Client: The target is bacterial elongation factor Tu: MLRGTKREEVERGQVLAKPGSITPHTHFTGEVYVLSKEEGGRHTPFFNNYRPQFYFRTTDVTGAIELPKDKEMVMPGDNVTITVKLIAPIAMEEGLRFAIREGGRTVGAGVVSKIIE

The starting design is a 94-residue minibinder: DNHKSLEEVEEMIAEQVEYLKELVSDPNPSEEEVEEAAEAILKMIKYVKRRFSEEEFRSAARELLKKLRKLLDVAKNPRSLRIIRRLLREIRSI

Co-folded model of the target and the binder:
């Protein structure tokens, strides 16, 4: 009737109870400040599907930016809410800070505001 | 933002043209930066076409083409010249 199931359930249940764990995700919203050109940021606006690197802790991961529906471009110096889809999962939680980078240069700074997936 | 006036967008375009001018005046510019500045100009003039009247678009595009043509006399690098010529063609085809 319950062959093998009880042993697996006990072992898995004991491992799963870890409060405050940061889990891997690819899809989130962030509140971002885009550096001005005078701050060393971009000289050029960016648009939907901009694919910079997102720097979390010590790791860069490329991600595609989706802008809010009512925003078609983002200027250097803007504050913006973005939706990000990373090409690889990163361990994160709400409140995790990140940099946005191009070729190792910081062009923006943000915080994870909502994890989607 | 989707509430930008024609004057605001034209000012943004003018700023990007000045930046493109600075880039192409360098005999050895970053090709990626030249490409990106050209792409931004194209996207902004396409925004004008989508959001404003045909007459407003044609006026803005005509002025933009005049400014971009002058860059052909300034550009120091063959790749920059090719990018500017492509940008001119793309704007005319809108």
């Amino acid at each position: 009737m319950l062959r093998g199931t009880k042993r697996e359930e006990v072992e898995r249940g004991q491992v799963l109870a870890k409060p405050g764990s940061i889990t891997p995700h690819t899809h989130f919203t962030g509140e971002v400040y885009v550096l001005s050109k005078e701050e060393g940021g971009r000289h050029t606006p960016f648009f939907n599907n901009y694919r910079p690197q997102f720097y979390f802790r010590t790791t860069d991961v490329t991600g595609a930016i989706e802008l809010p529906k009512d925003k078609e471009m983002v200027m250097p110096g803007d504050n913006v809410t973005i939706t990000v889809k990373l090409i690889a999962p990163i361990a994160m939680e709400e409140g995790l800070r990140f940099a946005i980078r191009e070729g190792g240069r910081t062009v923006g700074a943000g915080v994870v505001s909502k994890i989607i997936e | 933002d989707n509430h930008k006036s024609l004057e605001e967008v034209e000012e943004m375009i003018a700023e990007q043209v000045e930046y493109l001018k600075e880039l192409v005046s360098d005999p050895n510019p970053s090709e990626e930066e030249v490409e990106e500045a050209a792409e931004a100009i194209l996207k902004m003039i396409k925004y004008v076409k989508r959001r404003f009247s045909e007459e407003e678009f044609r006026s803005a595009a005509r002025e933009l083409l005049k400014k971009l043509r002058k860059l052909l006399d300034v550009a120091k690098n063959p790749r920059s010249l090719r990018i500017i010529r492509r940008l001119l063609r793309e704007i005319r085809s809108i």

Where do they meet?

Consultant: The binder's first two helices lie against target loops carrying Arg42, His43, Thr44, Pro45, Phe47, Glu72, Met73 and Met75. All structures and binding effects here are computed, not measured.

Client: The first trial puts isoleucine in place of the binder's Met12, aspartate in place of Ser30 and arginine in place of Glu55. What happens?

Consultant: The set is predicted to be tolerated, without gain, so the start remains the working design. On helix 1, Met12 touches target Met73 and Met75, while the shorter isoleucine reaches only Met75. The other two positions make no lasting contact before or after.

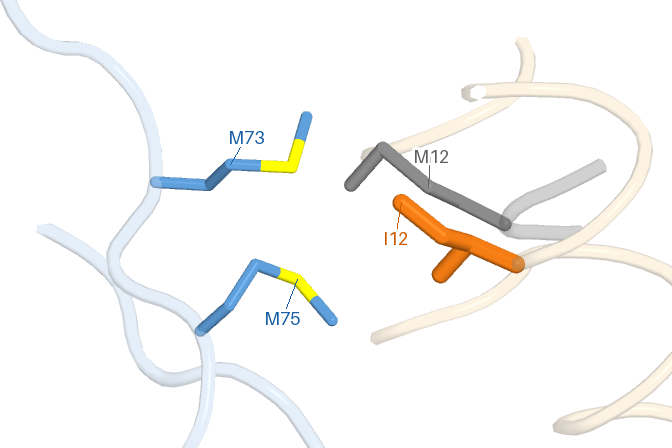
Isoleucine in place of Met12 beside target Met73 and Met75, with the old side chain gray, the new orange and the target's residues blue. These views use one predicted model apiece and draw its polar contacts as dashes; only those that persist from model to model count as bonds in the text.

Client: What about tryptophan in place of Tyr19, leucine in place of Ala40 and arginine in place of Lys43?

Consultant: That scores far below the working design. The original residues rest against target His43, Pro45 and Phe47, but the variant cannot be placed reliably. All three side chains grow, so crowding is plausible.

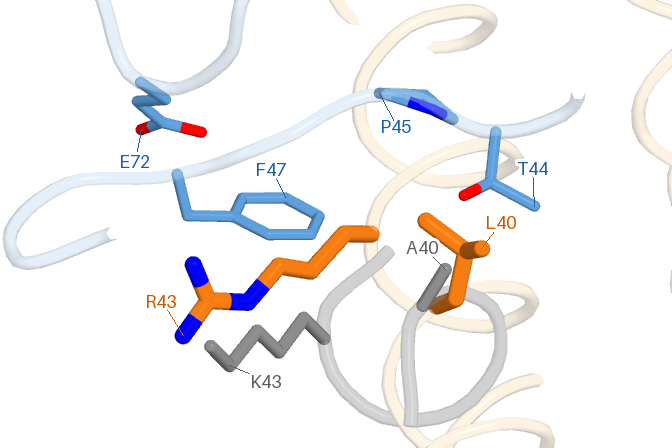
Leucine in place of Ala40 and arginine in place of Lys43, with target Thr44, Pro45, Phe47 and Glu72.

Client: And methionine in place of Val9, on helix 1?

Consultant: This replacement is predicted to be advantageous and is kept. Valine makes no lasting contact, whereas the longer methionine grazes target Met73, perhaps extending the nonpolar patch.

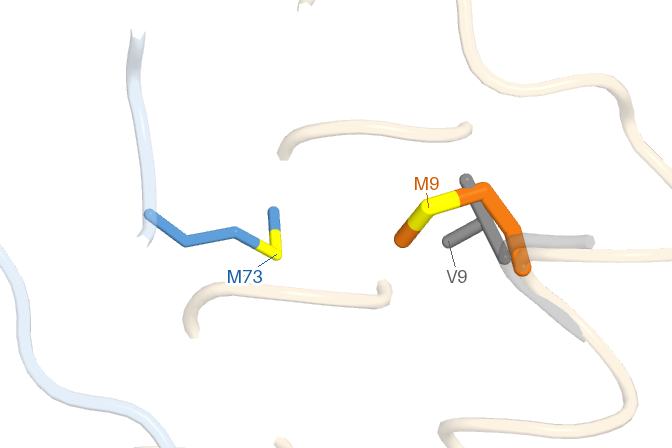
Methionine in place of Val9, near target Met73.

Client: Leucine in place of Met44, on helix 2?

Consultant: It scores below the working design. Both residues meet target Met73, but binder Met12 loses that partner and Ala40 loses target Phe47. A branched chain may disturb the surrounding fit.

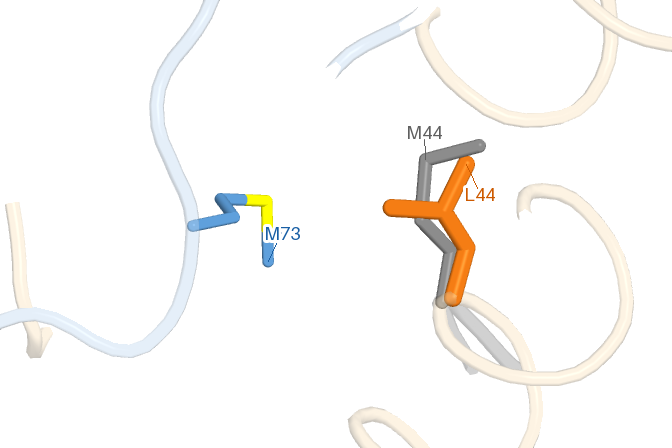
Leucine in place of Met44, beside target Met73.

Client: How does threonine in place of Glu36 fare?

Consultant: It is predicted to be damaging. This helix 2 position gains packing against target Thr44 and escapes the like charge of target Glu102, but gives up a salt bridge to target Arg42, which may matter more here.

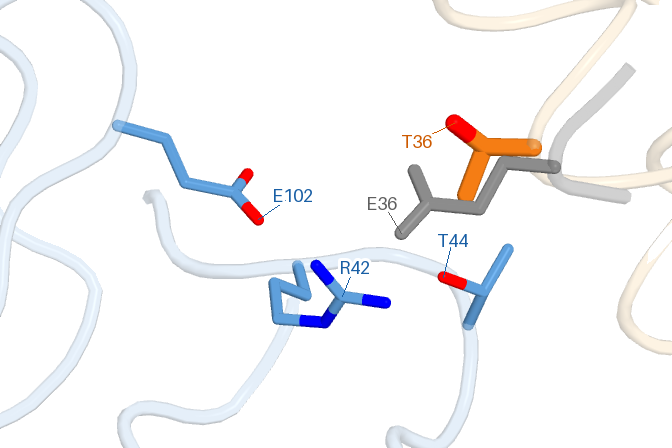
Threonine in place of Glu36, with target Arg42, Thr44 and Glu102.

Client: Valine in place of Ala40, on the same helix?

Consultant: The variant scores below the working design. Valine adds target Thr44 to alanine's partners, Pro45 and Phe47, yet binder Met12 and Met44 both lose target Met73. Extra bulk may shift the helices.

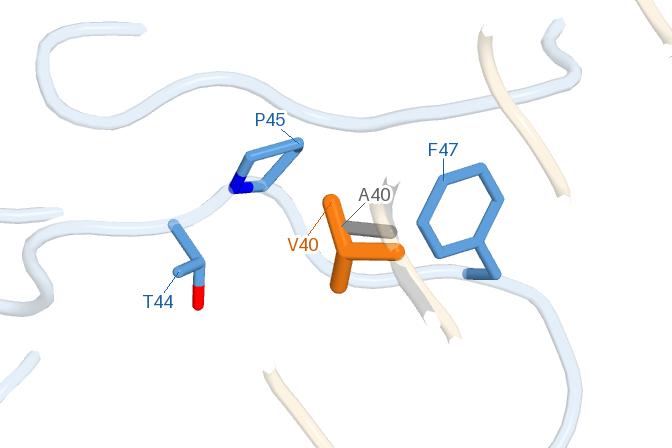
Valine in place of Ala40, with target Thr44, Pro45 and Phe47.

Client: What of leucine in place of Glu15, methionine in place of Gln16 and aspartate in place of Glu36?

Consultant: Together they are predicted to be damaging. Methionine retains packing but cannot make glutamine's hydrogen bonds to the target's His43 backbone and Thr44. The shorter aspartate loses target Arg42, and position 15 stays out of contact. Either loss could contribute.

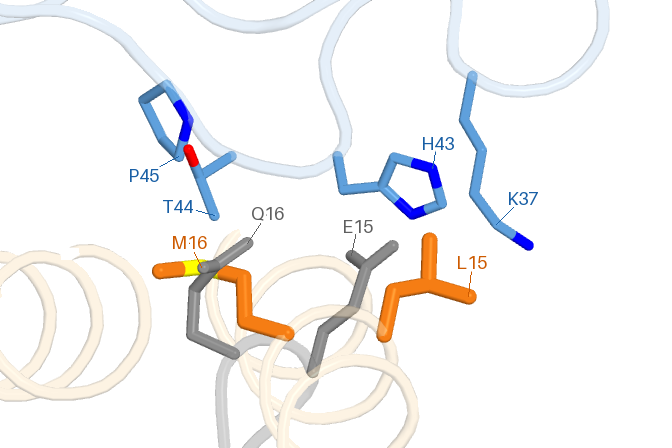
Methionine in place of Gln16 and leucine in place of Glu15, with target Lys37, His43, Thr44 and Pro45.

Client: Suppose we combine isoleucine in place of Met12, threonine in place of Glu36 and aspartate in place of Glu39?

Consultant: This scores above the working design, and all three carry forward. Ile12 holds target Met73 and Met75, Thr36 trades the salt bridge for target Thr44, and binder Met44 gains target Phe47. Position 39 has no steady partner. Threonine alone scores lower, so context seems to matter.

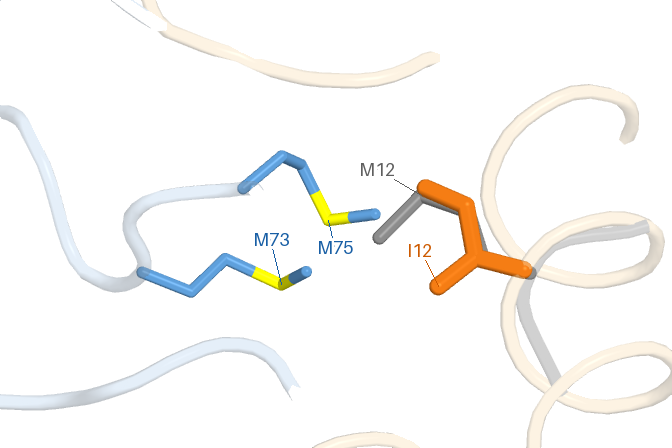
Isoleucine in place of Met12, with target Met73 and Met75.

Client: Lysine in place of Ala40?

Consultant: That is predicted to be severely damaging. Alanine sits against target Phe47, and with lysine no dependable bound arrangement emerges. A long, charged chain probably cannot fit that nonpolar spot.

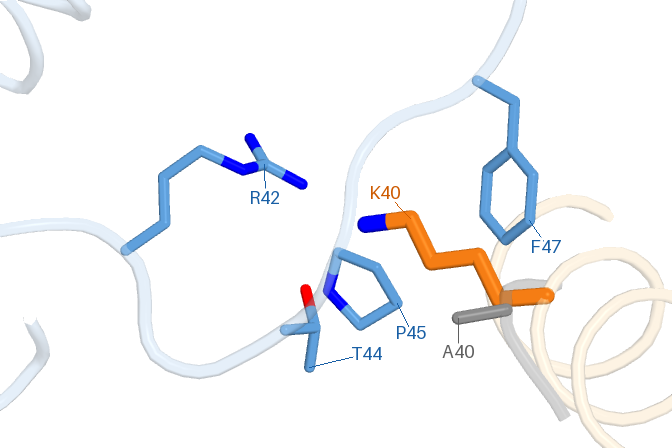
Lysine in place of Ala40, with target Arg42, Thr44, Pro45 and Phe47.

Client: And serine in place of Ala40?

Consultant: Serine scores below alanine. It contacts target Thr44 instead of Phe47, and binder Ile12 loses target Met73. Taken with valine and lysine, this suggests the position needs to be both small and nonpolar.

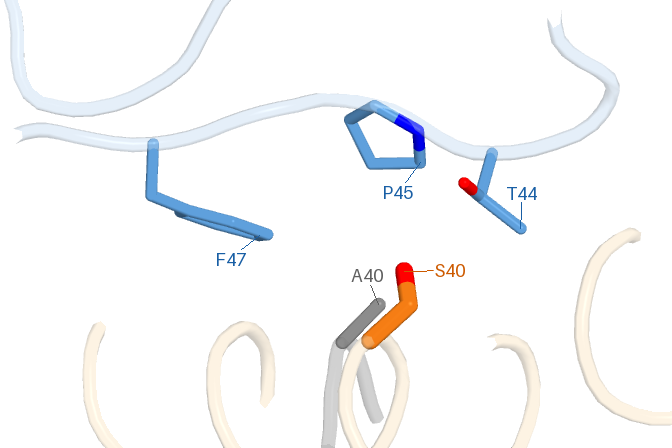
Serine in place of Ala40, with target Thr44, Pro45 and Phe47.

Client: What about leucine in place of Tyr19, serine in place of Thr36 and phenylalanine in place of Lys43?

Consultant: This trial scores far below the working design. The originals touch target His43, Thr44 and Phe47. The variant's placement is too uncertain to read new contacts or blame one replacement.

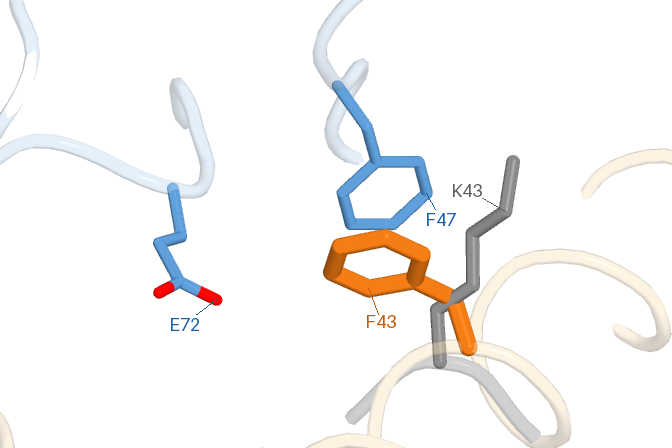
Phenylalanine in place of Lys43, with target Phe47 and Glu72.

Client: Histidine in place of Arg51, on helix 2?

Consultant: It is predicted to be advantageous and joins the working design. Arg51 has by now lost its initial salt bridge to target Glu72, whereas histidine hydrogen-bonds to that residue. The less flexible side chain may present its donor more steadily.

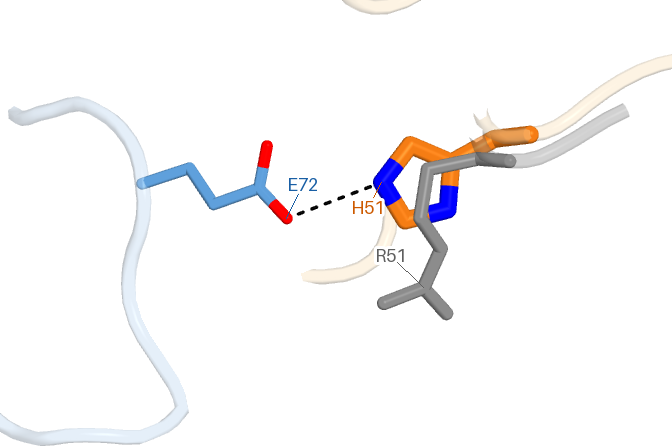
Histidine in place of Arg51, beside target Glu72.

Client: Methionine in place of Lys43?

Consultant: The replacement is predicted to be damaging. Either chain lies against target Phe47, but binder Ala40 loses that ring and Thr36 loses target Thr44. Helix 1 also gains some contacts, so the cause is unclear.

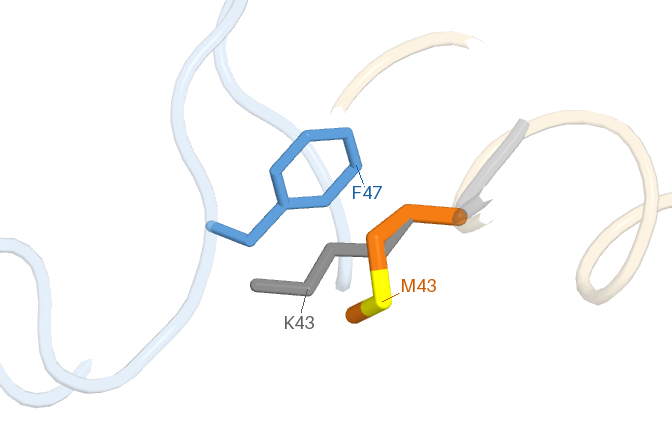
Methionine in place of Lys43, beside target Phe47.

Client: How about glutamine in place of Arg50?

Consultant: It scores below the working design. Arginine forms a salt bridge from helix 2 to target Glu72, which neutral glutamine only brushes. The positive charge probably matters.

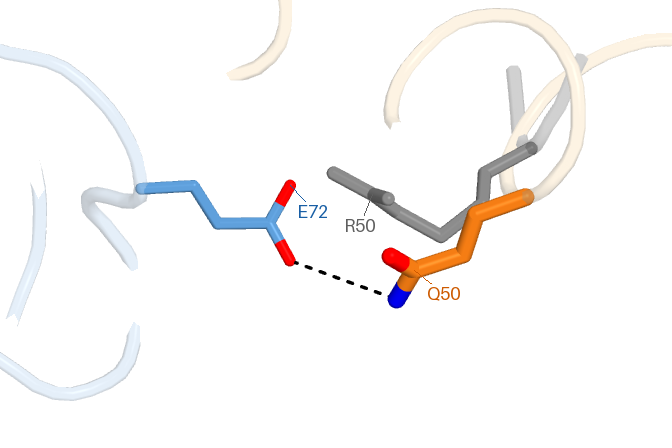
Glutamine in place of Arg50, near target Glu72.

Client: Asparagine in place of Tyr19?

Consultant: This is predicted to be highly damaging. Tyrosine's ring rests on target His43, while asparagine just skims His43 and Thr44, and binder Gln16 loses its hold on Thr44. The large ring may brace this part of helix 1.

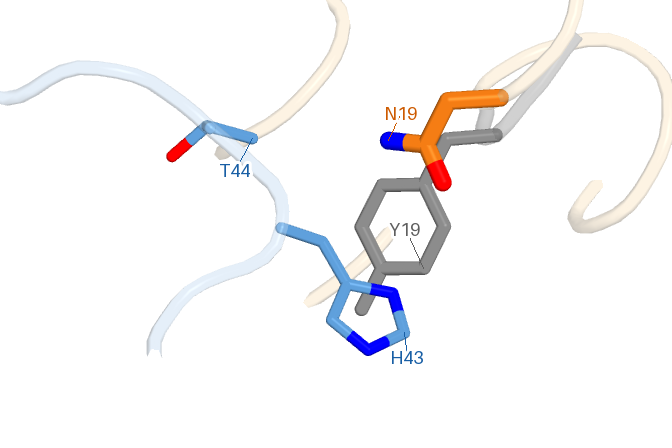
Asparagine in place of Tyr19, with target His43 and Thr44.

Client: And valine in place of Ala37, lysine in place of Leu42 and alanine in place of Ile45?

Consultant: These helix 2 replacements together score above the working design and are kept. Valine settles against target Thr44, which alanine hardly reaches, while positions 42 and 45 stay off the target. Binder Tyr19 gains Thr44 too, and Gln16 moves its hydrogen bond from there to the target's His43 backbone. Closer packing may help, though no replacement is tested alone.

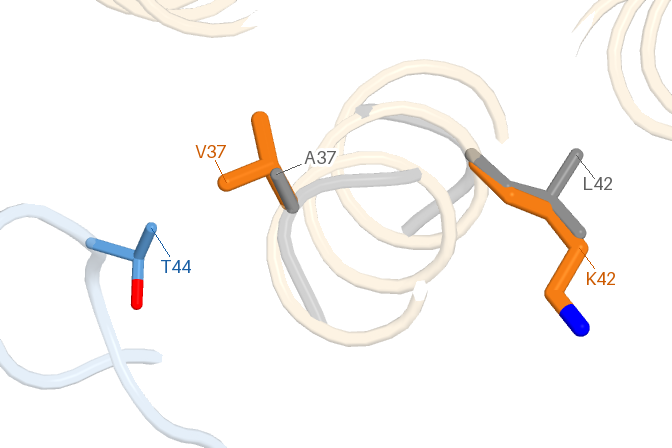
Valine in place of Ala37 and lysine in place of Leu42, with target Thr44.

Client: Valine in place of Met44?

Consultant: It is predicted to be damaging. Methionine spans target Phe47 and Met73, while valine only grazes those and Pro45. As with leucine, a shorter, branched chain seems to fit less well.

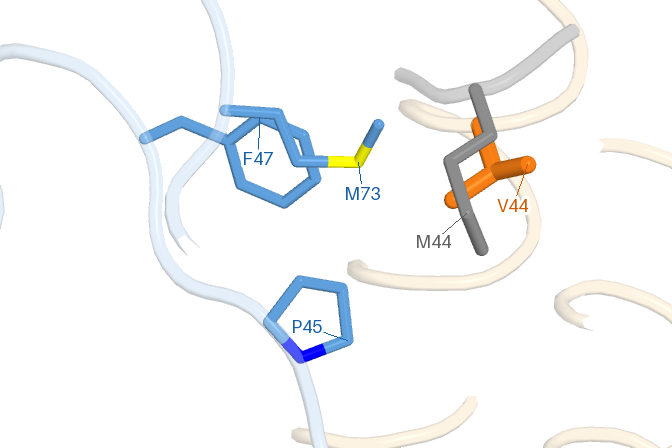
Valine in place of Met44, with target Pro45, Phe47 and Met73.

Client: Which design comes out best?

Consultant: The one carrying Met9, Ile12, Thr36, Val37, Asp39, Lys42, Ala45 and His51. It scores far above the start, with a confidently predicted interface: DNHKSLEEMEEIIAEQVEYLKELVSDPNPSEEEVETVADAIKKMAKYVKRHFSEEEFRSAARELLKKLRKLLDVAKNPRSLRIIRRLLREIRSI

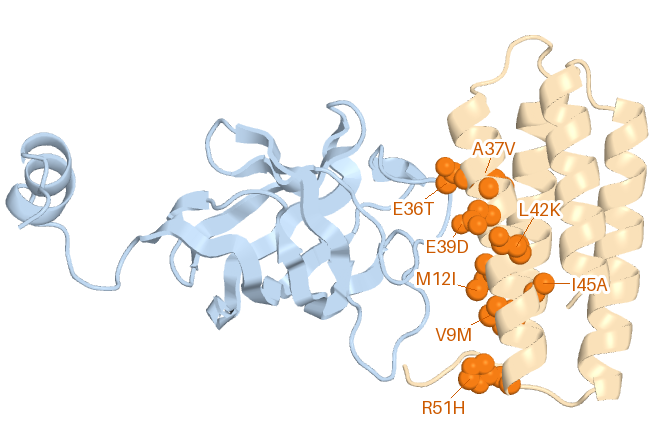
The final complex, with the target pale blue, the binder pale orange and side chains that differ from the start as orange spheres.

Client: So what does this target want from a binder?

Consultant: Around target His43, Thr44 and Pro45, the predictions favor a large aromatic ring at binder position 19 and a hydrogen-bonding glutamine at 16, with Thr36 and Val37 supported only in combinations. Across target Phe47, Met73 and Met75, they favor flexible methionines at 9 and 44, a nonpolar residue at 12 and lysine's long chain at 43. At target Glu72, they favor a positive charge at 50 and histidine's hydrogen bond at 51. They argue against bulk or polarity at 40, branching at 44, shrinking 19, and neutralizing 43 or 50.